# Side chains at an antibody interface with XisI protein

The target is the bacterial XisI protein.

Target sequence: MGKMEKHKIIVTKVVKEIAQFGSTPFEGVETQIIIDQEHGHYLLYNSGWHNNHRNYGCYLHLQVKPDGKVWVQHDGTNLDIASELVNKGIPASDIVLEFQAPYKREFLKVAA

Starting antibody Fv, numbered sequentially along each chain: VH: QVQLQESGPGLVKPSQTLSLTCSFSGFSLSTRGMVVGWIRQPSGKGLEWLAYIGQNDNTDYNPSLKSRLTISKDTSKNQVSLKITSVTAADTAVYFCARVERKFFAYWGQGTLVTVSS VL: DIQMTQSTSSLSASVGDRVTITCRASQRISKYLAWYQQKPGKAVKLLIYYASKLQSGVPSRFSGSGSGTDYTLTISSLQQEDFATYFCQQSYNFHPTFGQGTKLEIK

Folding the sequences together gives this model.
Amino acid sequence: MGKMEKHKIIVTKVVKEIAQFGSTPFEGVETQIIIDQEHGHYLLYNSGWHNNHRNYGCYLHLQVKPDGKVWVQHDGTNLDIASELVNKGIPASDIVLEFQAPYKREFLKVAA
Amino acid sequence: QVQLQESGPGLVKPSQTLSLTCSFSGFSLSTRGMVVGWIRQPSGKGLEWLAYIGQNDNTDYNPSLKSRLTISKDTSKNQVSLKITSVTAADTAVYFCARVERKFFAYWGQGTLVTVSS
Amino acid sequence: DIQMTQSTSSLSASVGDRVTITCRASQRISKYLAWYQQKPGKAVKLLIYYASKLQSGVPSRFSGSGSGTDYTLTISSLQQEDFATYFCQQSYNFHPTFGQGTKLEIK
Repeated sequence: MGKMEKHKIIVTKVVKEIAQFGSTPFEGVETQIIIDQEHGHYLLYNSGWHNNHRNYGCYLHLQVKPDGKVWVQHDGTNLDIASELVNKGIPASDIVLEFQAPYKREFLKVAA
Repeated sequence: QVQLQESGPGLVKPSQTLSLTCSFSGFSLSTRGMVVGWIRQPSGKGLEWLAYIGQNDNTDYNPSLKSRLTISKDTSKNQVSLKITSVTAADTAVYFCARVERKFFAYWGQGTLVTVSS
Repeated sequence: DIQMTQSTSSLSASVGDRVTITCRASQRISKYLAWYQQKPGKAVKLLIYYASKLQSGVPSRFSGSGSGTDYTLTISSLQQEDFATYFCQQSYNFHPTFGQGTKLEIK
């Protein structure tokens, strides 16, 4: 099993676990899991209506690229996503925090 | 760093309106999924949830108190306010605001004591 | 409303002890349960969420377990700074409710 395929399996487990925590205290809003396994995209969406207010949008976007690196494209969770990925077996050196400006990545590097 | 701080009048007379403000830093209510809540604790008693407010002006209230509660926000000032009308001695408590994460209260303020007394 | 019951209101223990605090829900809550630490004059601190997940920055001596209606918080080796009141809270429905608290005191 290649590195990319191994990391896709891990990221799938992480995204499903995070979805179990729920997304909002407002009734009528659900968490949807959207996965493109072929291109390695893993998204969590809030979708619904509460008191005539629309609640819709992506709050987590992970991407596994062909080199096996896991990119955090968007993180609107309050979780330490890098630590969750490392705890599941993704090396810290394979995690990229894309939502951070490039200069901040040096201060926020995940421990190897 | 996420920080929240409550402010209030300290003392309020019965039948008046209690007004509380939560000032916070390290996050914004304009961010998708962000929610602030209010919780209170009467002396020597348990915690009671009062209200939530979210990014899209989504609000929710404890049903037992809903008729007396109003929660509002000023996103540009990083502030949330709570008003409680027609207060009685039963409203004497320490009042907390907190950042809510998937229905947990992840970061709390230090609390502010409000005493309702003649 | 879902009632949360902490049957022990106060516990005495010594530094180094293993301490277990229990919480019972009036119905099944599917691990939607959090534990908090409260000290006088301090902000309340989230310790455990989703029954067993450790909040960032919380020492590993804290752990949570349980399912259905019965949940526990365990401190594996009690430290001086752990003397506080501990609350559980259900996050199963949209109207959160809290246990009454268990005060952990120095023996």

The structures and binding outcomes here are all computed predictions, and none comes from a measurement.

## The CDR3 loops and the target's P25 loop

Light-chain F94N is flagged for a predicted loss of affinity against the starting design, our first reference. The phenylalanine, in CDR-L3, rests against target P25, F26 and E27. A small polar amide may suit that partly hydrophobic patch poorly, but the variant cannot be placed reliably on the target, so its contacts are unknown. The phenylalanine stays.

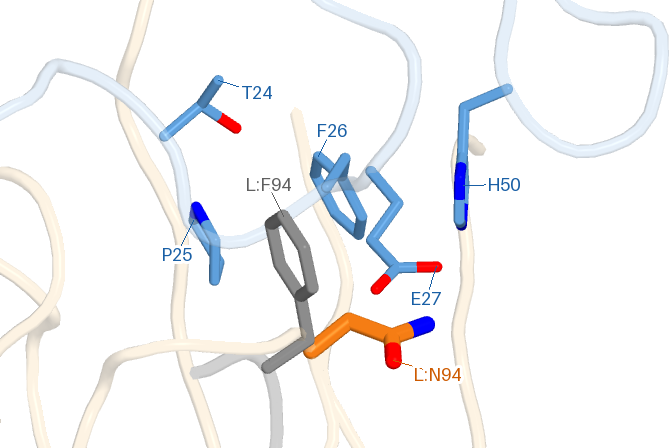
Light-chain F94N near target P25, F26 and E27, with the old side chain in gray, the new one in orange and target residues in blue. Here and below, any dashes link polar atoms that lie close in one sampled model; the text goes by what most predictions agree on, which may be fewer bonds.

Introducing heavy-chain R102G increases predicted affinity. The CDR-H3 arginine lies against target F21, G22 and L79, whereas glycine only grazes target G22 through P25, and heavy-chain K103 loses its packing on target P25. A gain despite less contact suggests that the long, charged arginine is a poor match for this largely nonpolar spot. This variant becomes the reference.

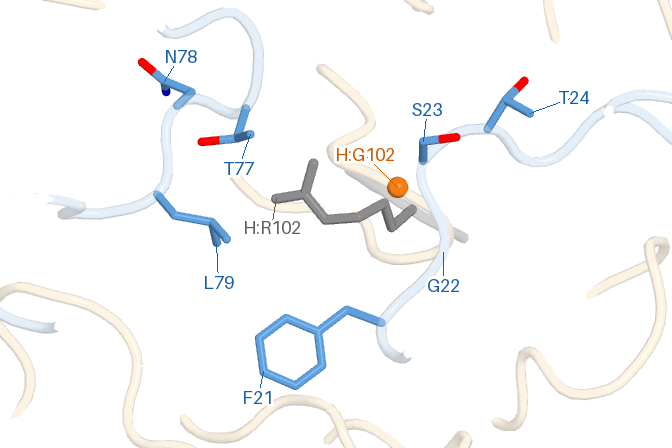
Heavy-chain R102G, shown with target F21 through T24 and T77 through L79.

The binder with light-chain F94V is expected to roughly match the reference. Valine reaches only target E27, giving up P25 and F26. Elsewhere, light-chain Y32 gains contact with target F21, and heavy-chain R99 eases off target N78. Since valine is tolerated and asparagine is not, nonpolar character may matter more here than the ring itself. The reference is unchanged.

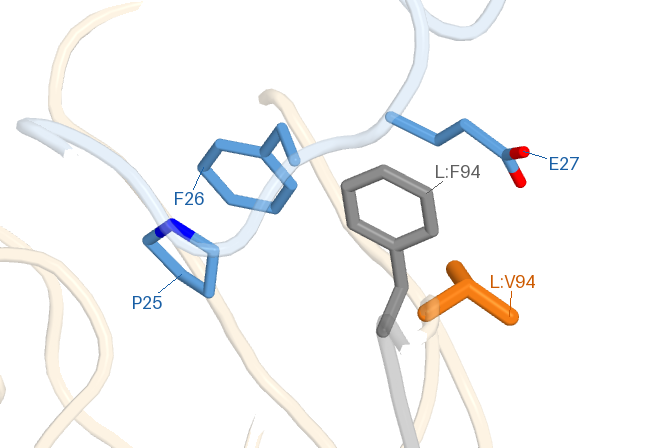
Light-chain F94V beside target P25, F26 and E27.

## CDR-H2 beside target F26

With heavy-chain D60L, predicted affinity falls sharply. The aspartate sits against target F26, which might seem a natural partner for leucine. The variant has no dependable modelled pose, however, so contacts cannot explain the loss. Perhaps the carboxylate helps shape the loop or keeps its edge solvated. The aspartate is retained.

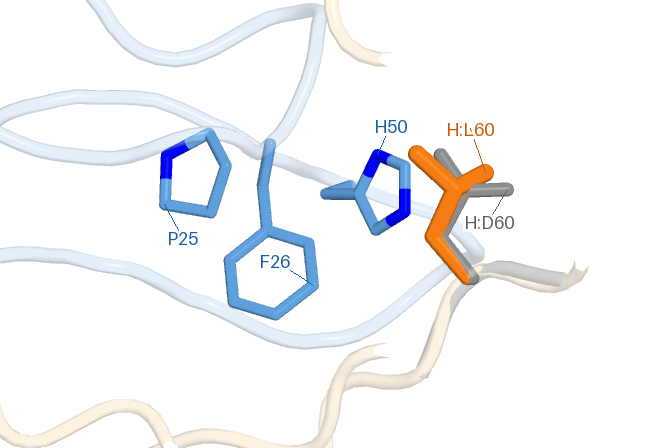
Heavy-chain D60L overlaid on the earlier design's pose, with target P25, F26 and H50.

## CDR-H3 between the target's loops

Set against the reference, the heavy-chain Y107N variant is predicted to bind about equally well. The tyrosine only brushes target N78, and asparagine makes no consistent target contact, so this position probably contributes little. Heavy-chain E101 picks up target L79 and light-chain Y32 packs against target Q20, while heavy-chain N58 loses target H53. The replacement is not carried forward.

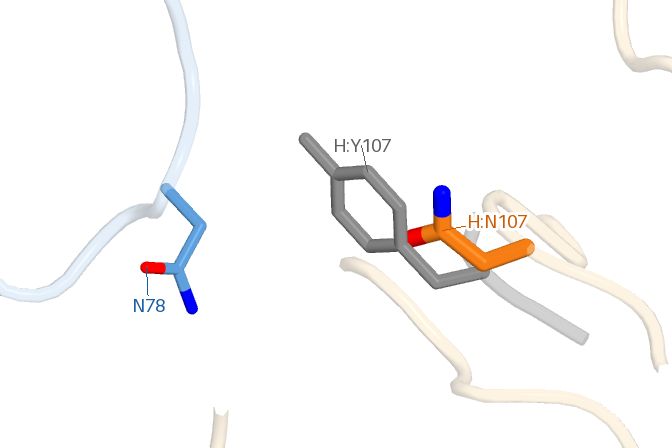
Heavy-chain Y107N near target N78.

Heavy-chain K103R is classed as affinity-enhancing in the predictions and joins the reference. Lysine skims target T24 and P25, and arginine adds only a faint contact with target G22. Meanwhile, heavy-chain N58 loses a hydrogen bond to target N55, and heavy-chain R99 loosens against target N78. Arginine's broad, flat guanidinium group may suit this surface while preserving the charge, but the contacts do not clearly account for the gain.

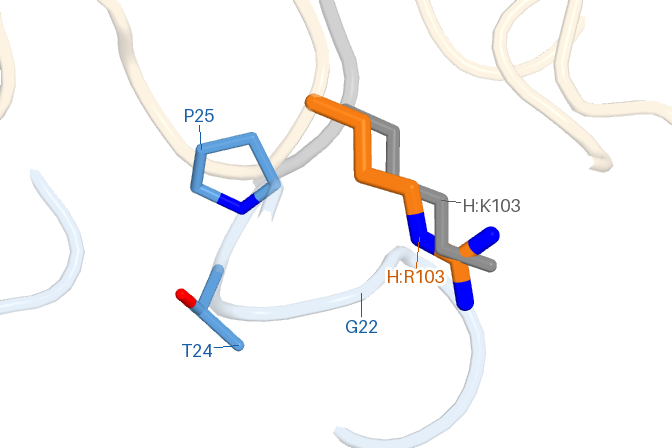
Heavy-chain K103R alongside target G22, T24 and P25.

Heavy-chain R99Y draws a flag for a large predicted affinity loss. Tyrosine presses against target N78, which the arginine only grazes, but the binder shifts on the target. Heavy-chain R32 loses its packing with target G57, heavy-chain N58 with target H53, and light-chain Y49 with target L79. The rigid ring seems to gain one local contact at the expense of the wider fit, so arginine stays.

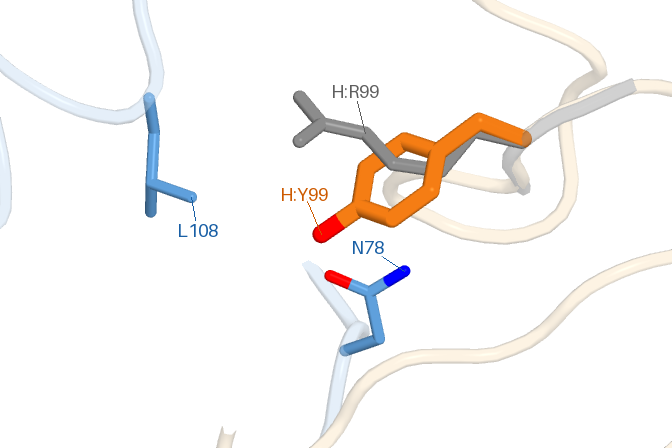
Heavy-chain R99Y with target N78 and L108, the old binder superimposed on the new pose.

Introducing heavy-chain E101R+G102F raises modelled affinity. At position 101, glutamate contacts only target N78, while arginine spans T77, N78 and L79. At position 102, glycine's glancing contacts give way to a phenyl ring seated against target I18, F21, G22, T77 and L79. Heavy-chain R99 also regains its packing on target N78. Burying more nonpolar surface is a plausible reason, though this variant alone cannot divide the credit. Both replacements enter the reference.

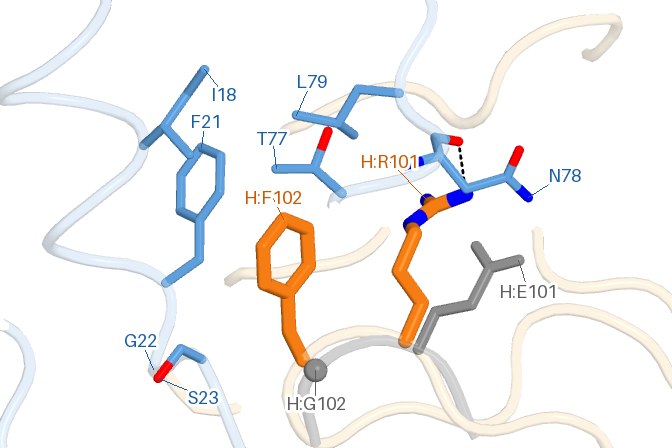
Heavy-chain E101R+G102F among target I18, F21, G22, T77, N78 and L79.

## Both chains around target F21 and P25

The binder with light-chain Y50I is predicted to underperform the reference by a wide margin. This CDR-L2 tyrosine covers Q20 and F21 on the target's helix, while isoleucine keeps only F21. A shorter, branched side chain apparently cannot stand in for a flat ring that spans both residues. The tyrosine is kept.

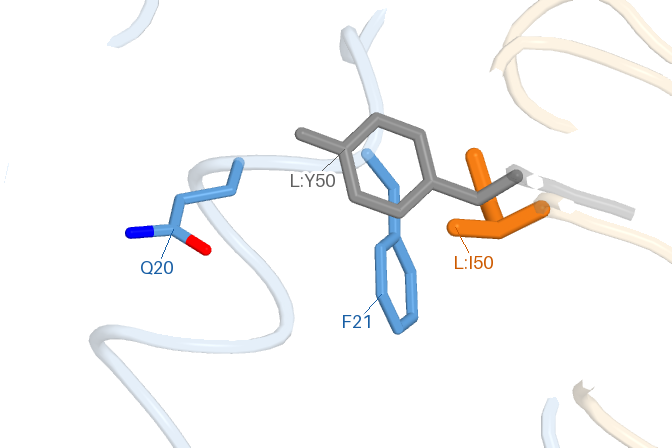
Light-chain Y50I next to target Q20 and F21.

When heavy-chain F102G restores the glycine, computed affinity falls. The ring's packing against target I18, F21, T77 and L79 disappears, leaving light contact along target G22 through P25. Heavy-chain M34 gains target G76, and heavy-chain N58 loses target H53. Because heavy-chain R101 is still present, this comparison isolates a benefit from the phenylalanine, which remains in the reference.

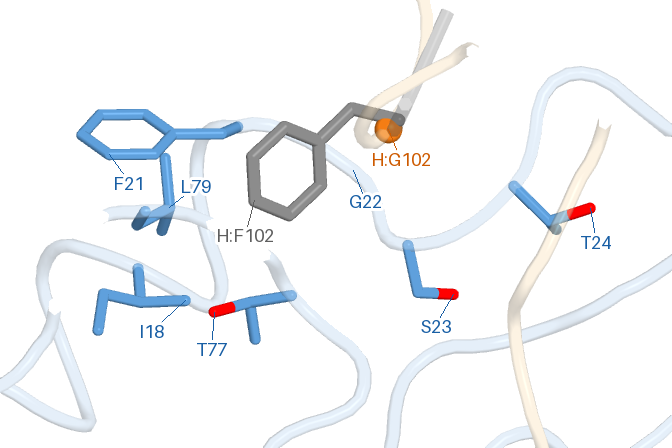
Heavy-chain F102G, shown with target I18, F21 through T24, T77 and L79.

The heavy-chain N56E+F102G variant is a far weaker predicted binder than the reference. In CDR-H2, the asparagine hydrogen-bonds to a target strand, engaging H53 through its own backbone as well as the backbone of R54 and the neighboring N55. Glutamate merely leans on target N55. Glycine again removes the ring's packing, and heavy-chain R101 loses target T77. Light-chain Y32 also loses its hydrogen bond to the target Q20 backbone, and light-chain K53 its salt bridge to target E84.

The drop exceeds that for heavy-chain F102G alone, suggesting an added cost from glutamate, whose longer side chain has no amide to donate hydrogen bonds. Neither replacement is kept.

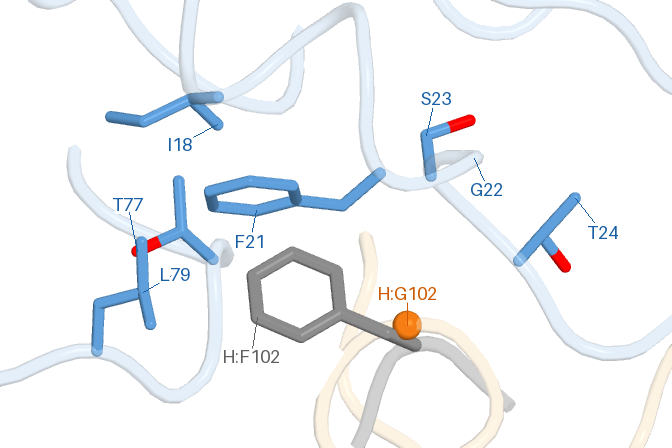
The heavy-chain F102G replacement of this pair, with target I18, F21 through T24, T77 and L79.

Heavy-chain V100P is classed as strongly affinity-reducing in the predictions. The CDR-H3 valine packs against target P25, which proline hardly reaches. Heavy-chain R103 gains packing there, but the salt bridge from light-chain K53 to target E84 is lost. Proline restricts the backbone and removes its amide hydrogen, so the cost may lie in the loop's shape. Valine stays.

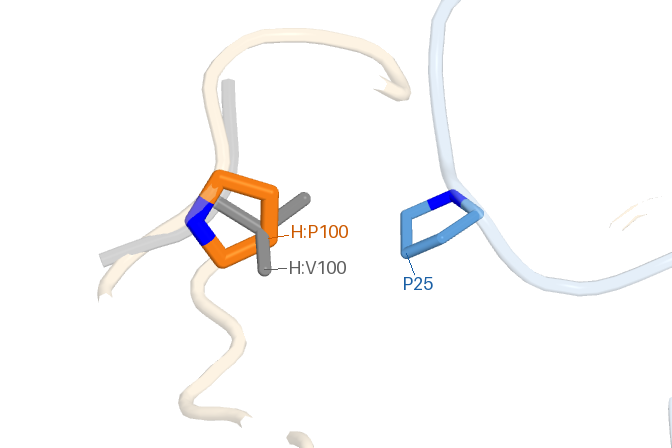
Heavy-chain V100P beside target P25.

Heavy-chain F102W + light-chain Y49L is flagged for a steep loss of predicted affinity. Tryptophan retains target I18, F21, G22 and L79 but misses T77. The light-chain framework tyrosine lies against target F21 and L79, whereas leucine finds no lasting contact. Heavy-chain R101 also loses target T77, and heavy-chain R103 takes over from V100 at target P25. An oversized indole, the missing tyrosine or both could be responsible, as neither replacement is tested alone. The pair is set aside.

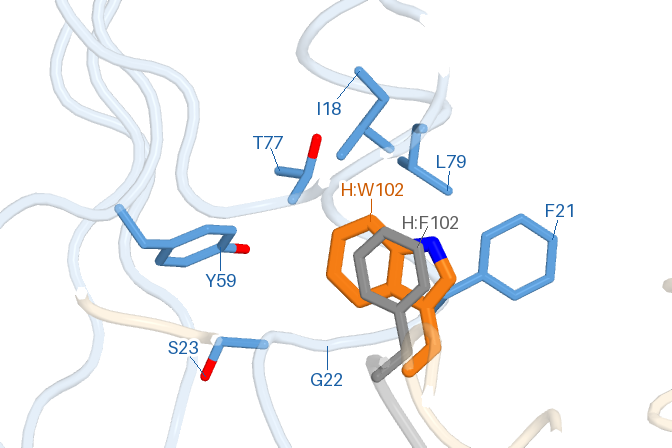
Heavy-chain F102W among target I18, F21, G22, Y59, T77 and L79.

Introducing heavy-chain F102N greatly decreases expected affinity. Asparagine still touches target F21 and G22 and adds a hydrogen bond to the G22 backbone, but it gives up I18, T77 and L79. Further away, light-chain S56 gains a hydrogen bond to target D80, heavy-chain M34 meets target G76, and heavy-chain N58 loses target H53. The new bonds probably cannot repay the lost hydrophobic packing and the cost of stripping water from an amide. Phenylalanine is retained.

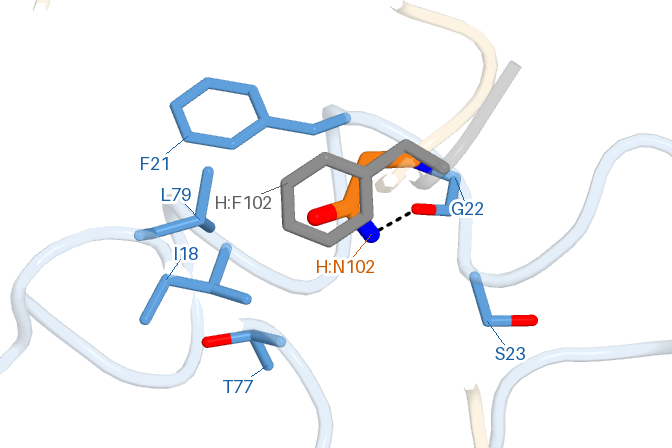
Heavy-chain F102N with target I18, F21, G22, S23, T77 and L79.

## CDR-H2 along the target's strands

The binder with heavy-chain N58L falls short of the reference in predicted affinity. Asparagine contacts target F26 and H53, and leucine extends that to H50 and N55. Heavy-chain D57 also gains target H53, while light-chain K53 loses its salt bridge to target E84. That loss, or a poor match between leucine and its polar neighbors, may outweigh the added packing. The asparagine stays.

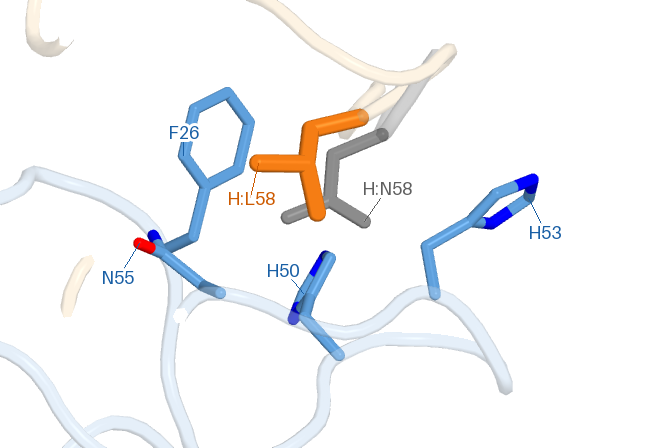
Heavy-chain N58L near target F26, H50, H53 and N55.

## The interface as a whole

The best design carries heavy-chain E101R+R102F+K103R and an unchanged light chain. It is predicted to bind far better than the start, with moderate confidence in its modelled interface.

Final sequence: VH: QVQLQESGPGLVKPSQTLSLTCSFSGFSLSTRGMVVGWIRQPSGKGLEWLAYIGQNDNTDYNPSLKSRLTISKDTSKNQVSLKITSVTAADTAVYFCARVRFRFFAYWGQGTLVTVSS VL: DIQMTQSTSSLSASVGDRVTITCRASQRISKYLAWYQQKPGKAVKLLIYYASKLQSGVPSRFSGSGSGTDYTLTISSLQQEDFATYFCQQSYNFHPTFGQGTKLEIK

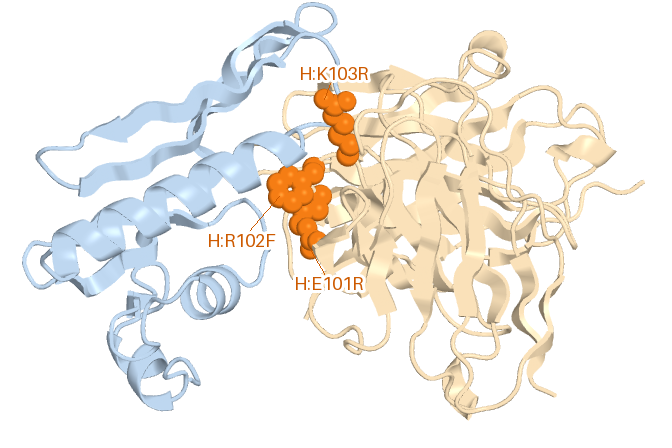
The whole final complex, with the target in pale blue, the binder in pale orange and the side chains that differ from the start as orange spheres.

The predictions favor aromatic side chains around target F21 and L79. Phenylalanine is the preferred residue tried at heavy-chain 102, where it also reaches target I18. Light-chain Y50 spans target Q20 and F21, and light-chain Y49 covers F21 and L79, though its separate contribution is untested. In the rest of CDR-H3, the favored residues are arginine at heavy-chain 99 and 103 and valine at 100. Heavy-chain R101 lies along target T77 through L79, but its benefit is not isolated.

Along the target's strands and beside its F26, the predictions favor keeping polar residues: heavy-chain N56 with its hydrogen bonds, plus N58 and D60. Light-chain 94 appears to need a nonpolar side chain, with phenylalanine and valine both serving, while heavy-chain 107 accepts tyrosine or asparagine.

The predictions argue against glycine or asparagine at heavy-chain 102, tyrosine at 99, proline at 100, and leucine at 58 or 60, as well as isoleucine at light-chain 50 and asparagine at light-chain 94. Extra contacts alone are a poor guide here, and they seem to help when the side chain matches the local chemistry and leaves the rest of the interface in place.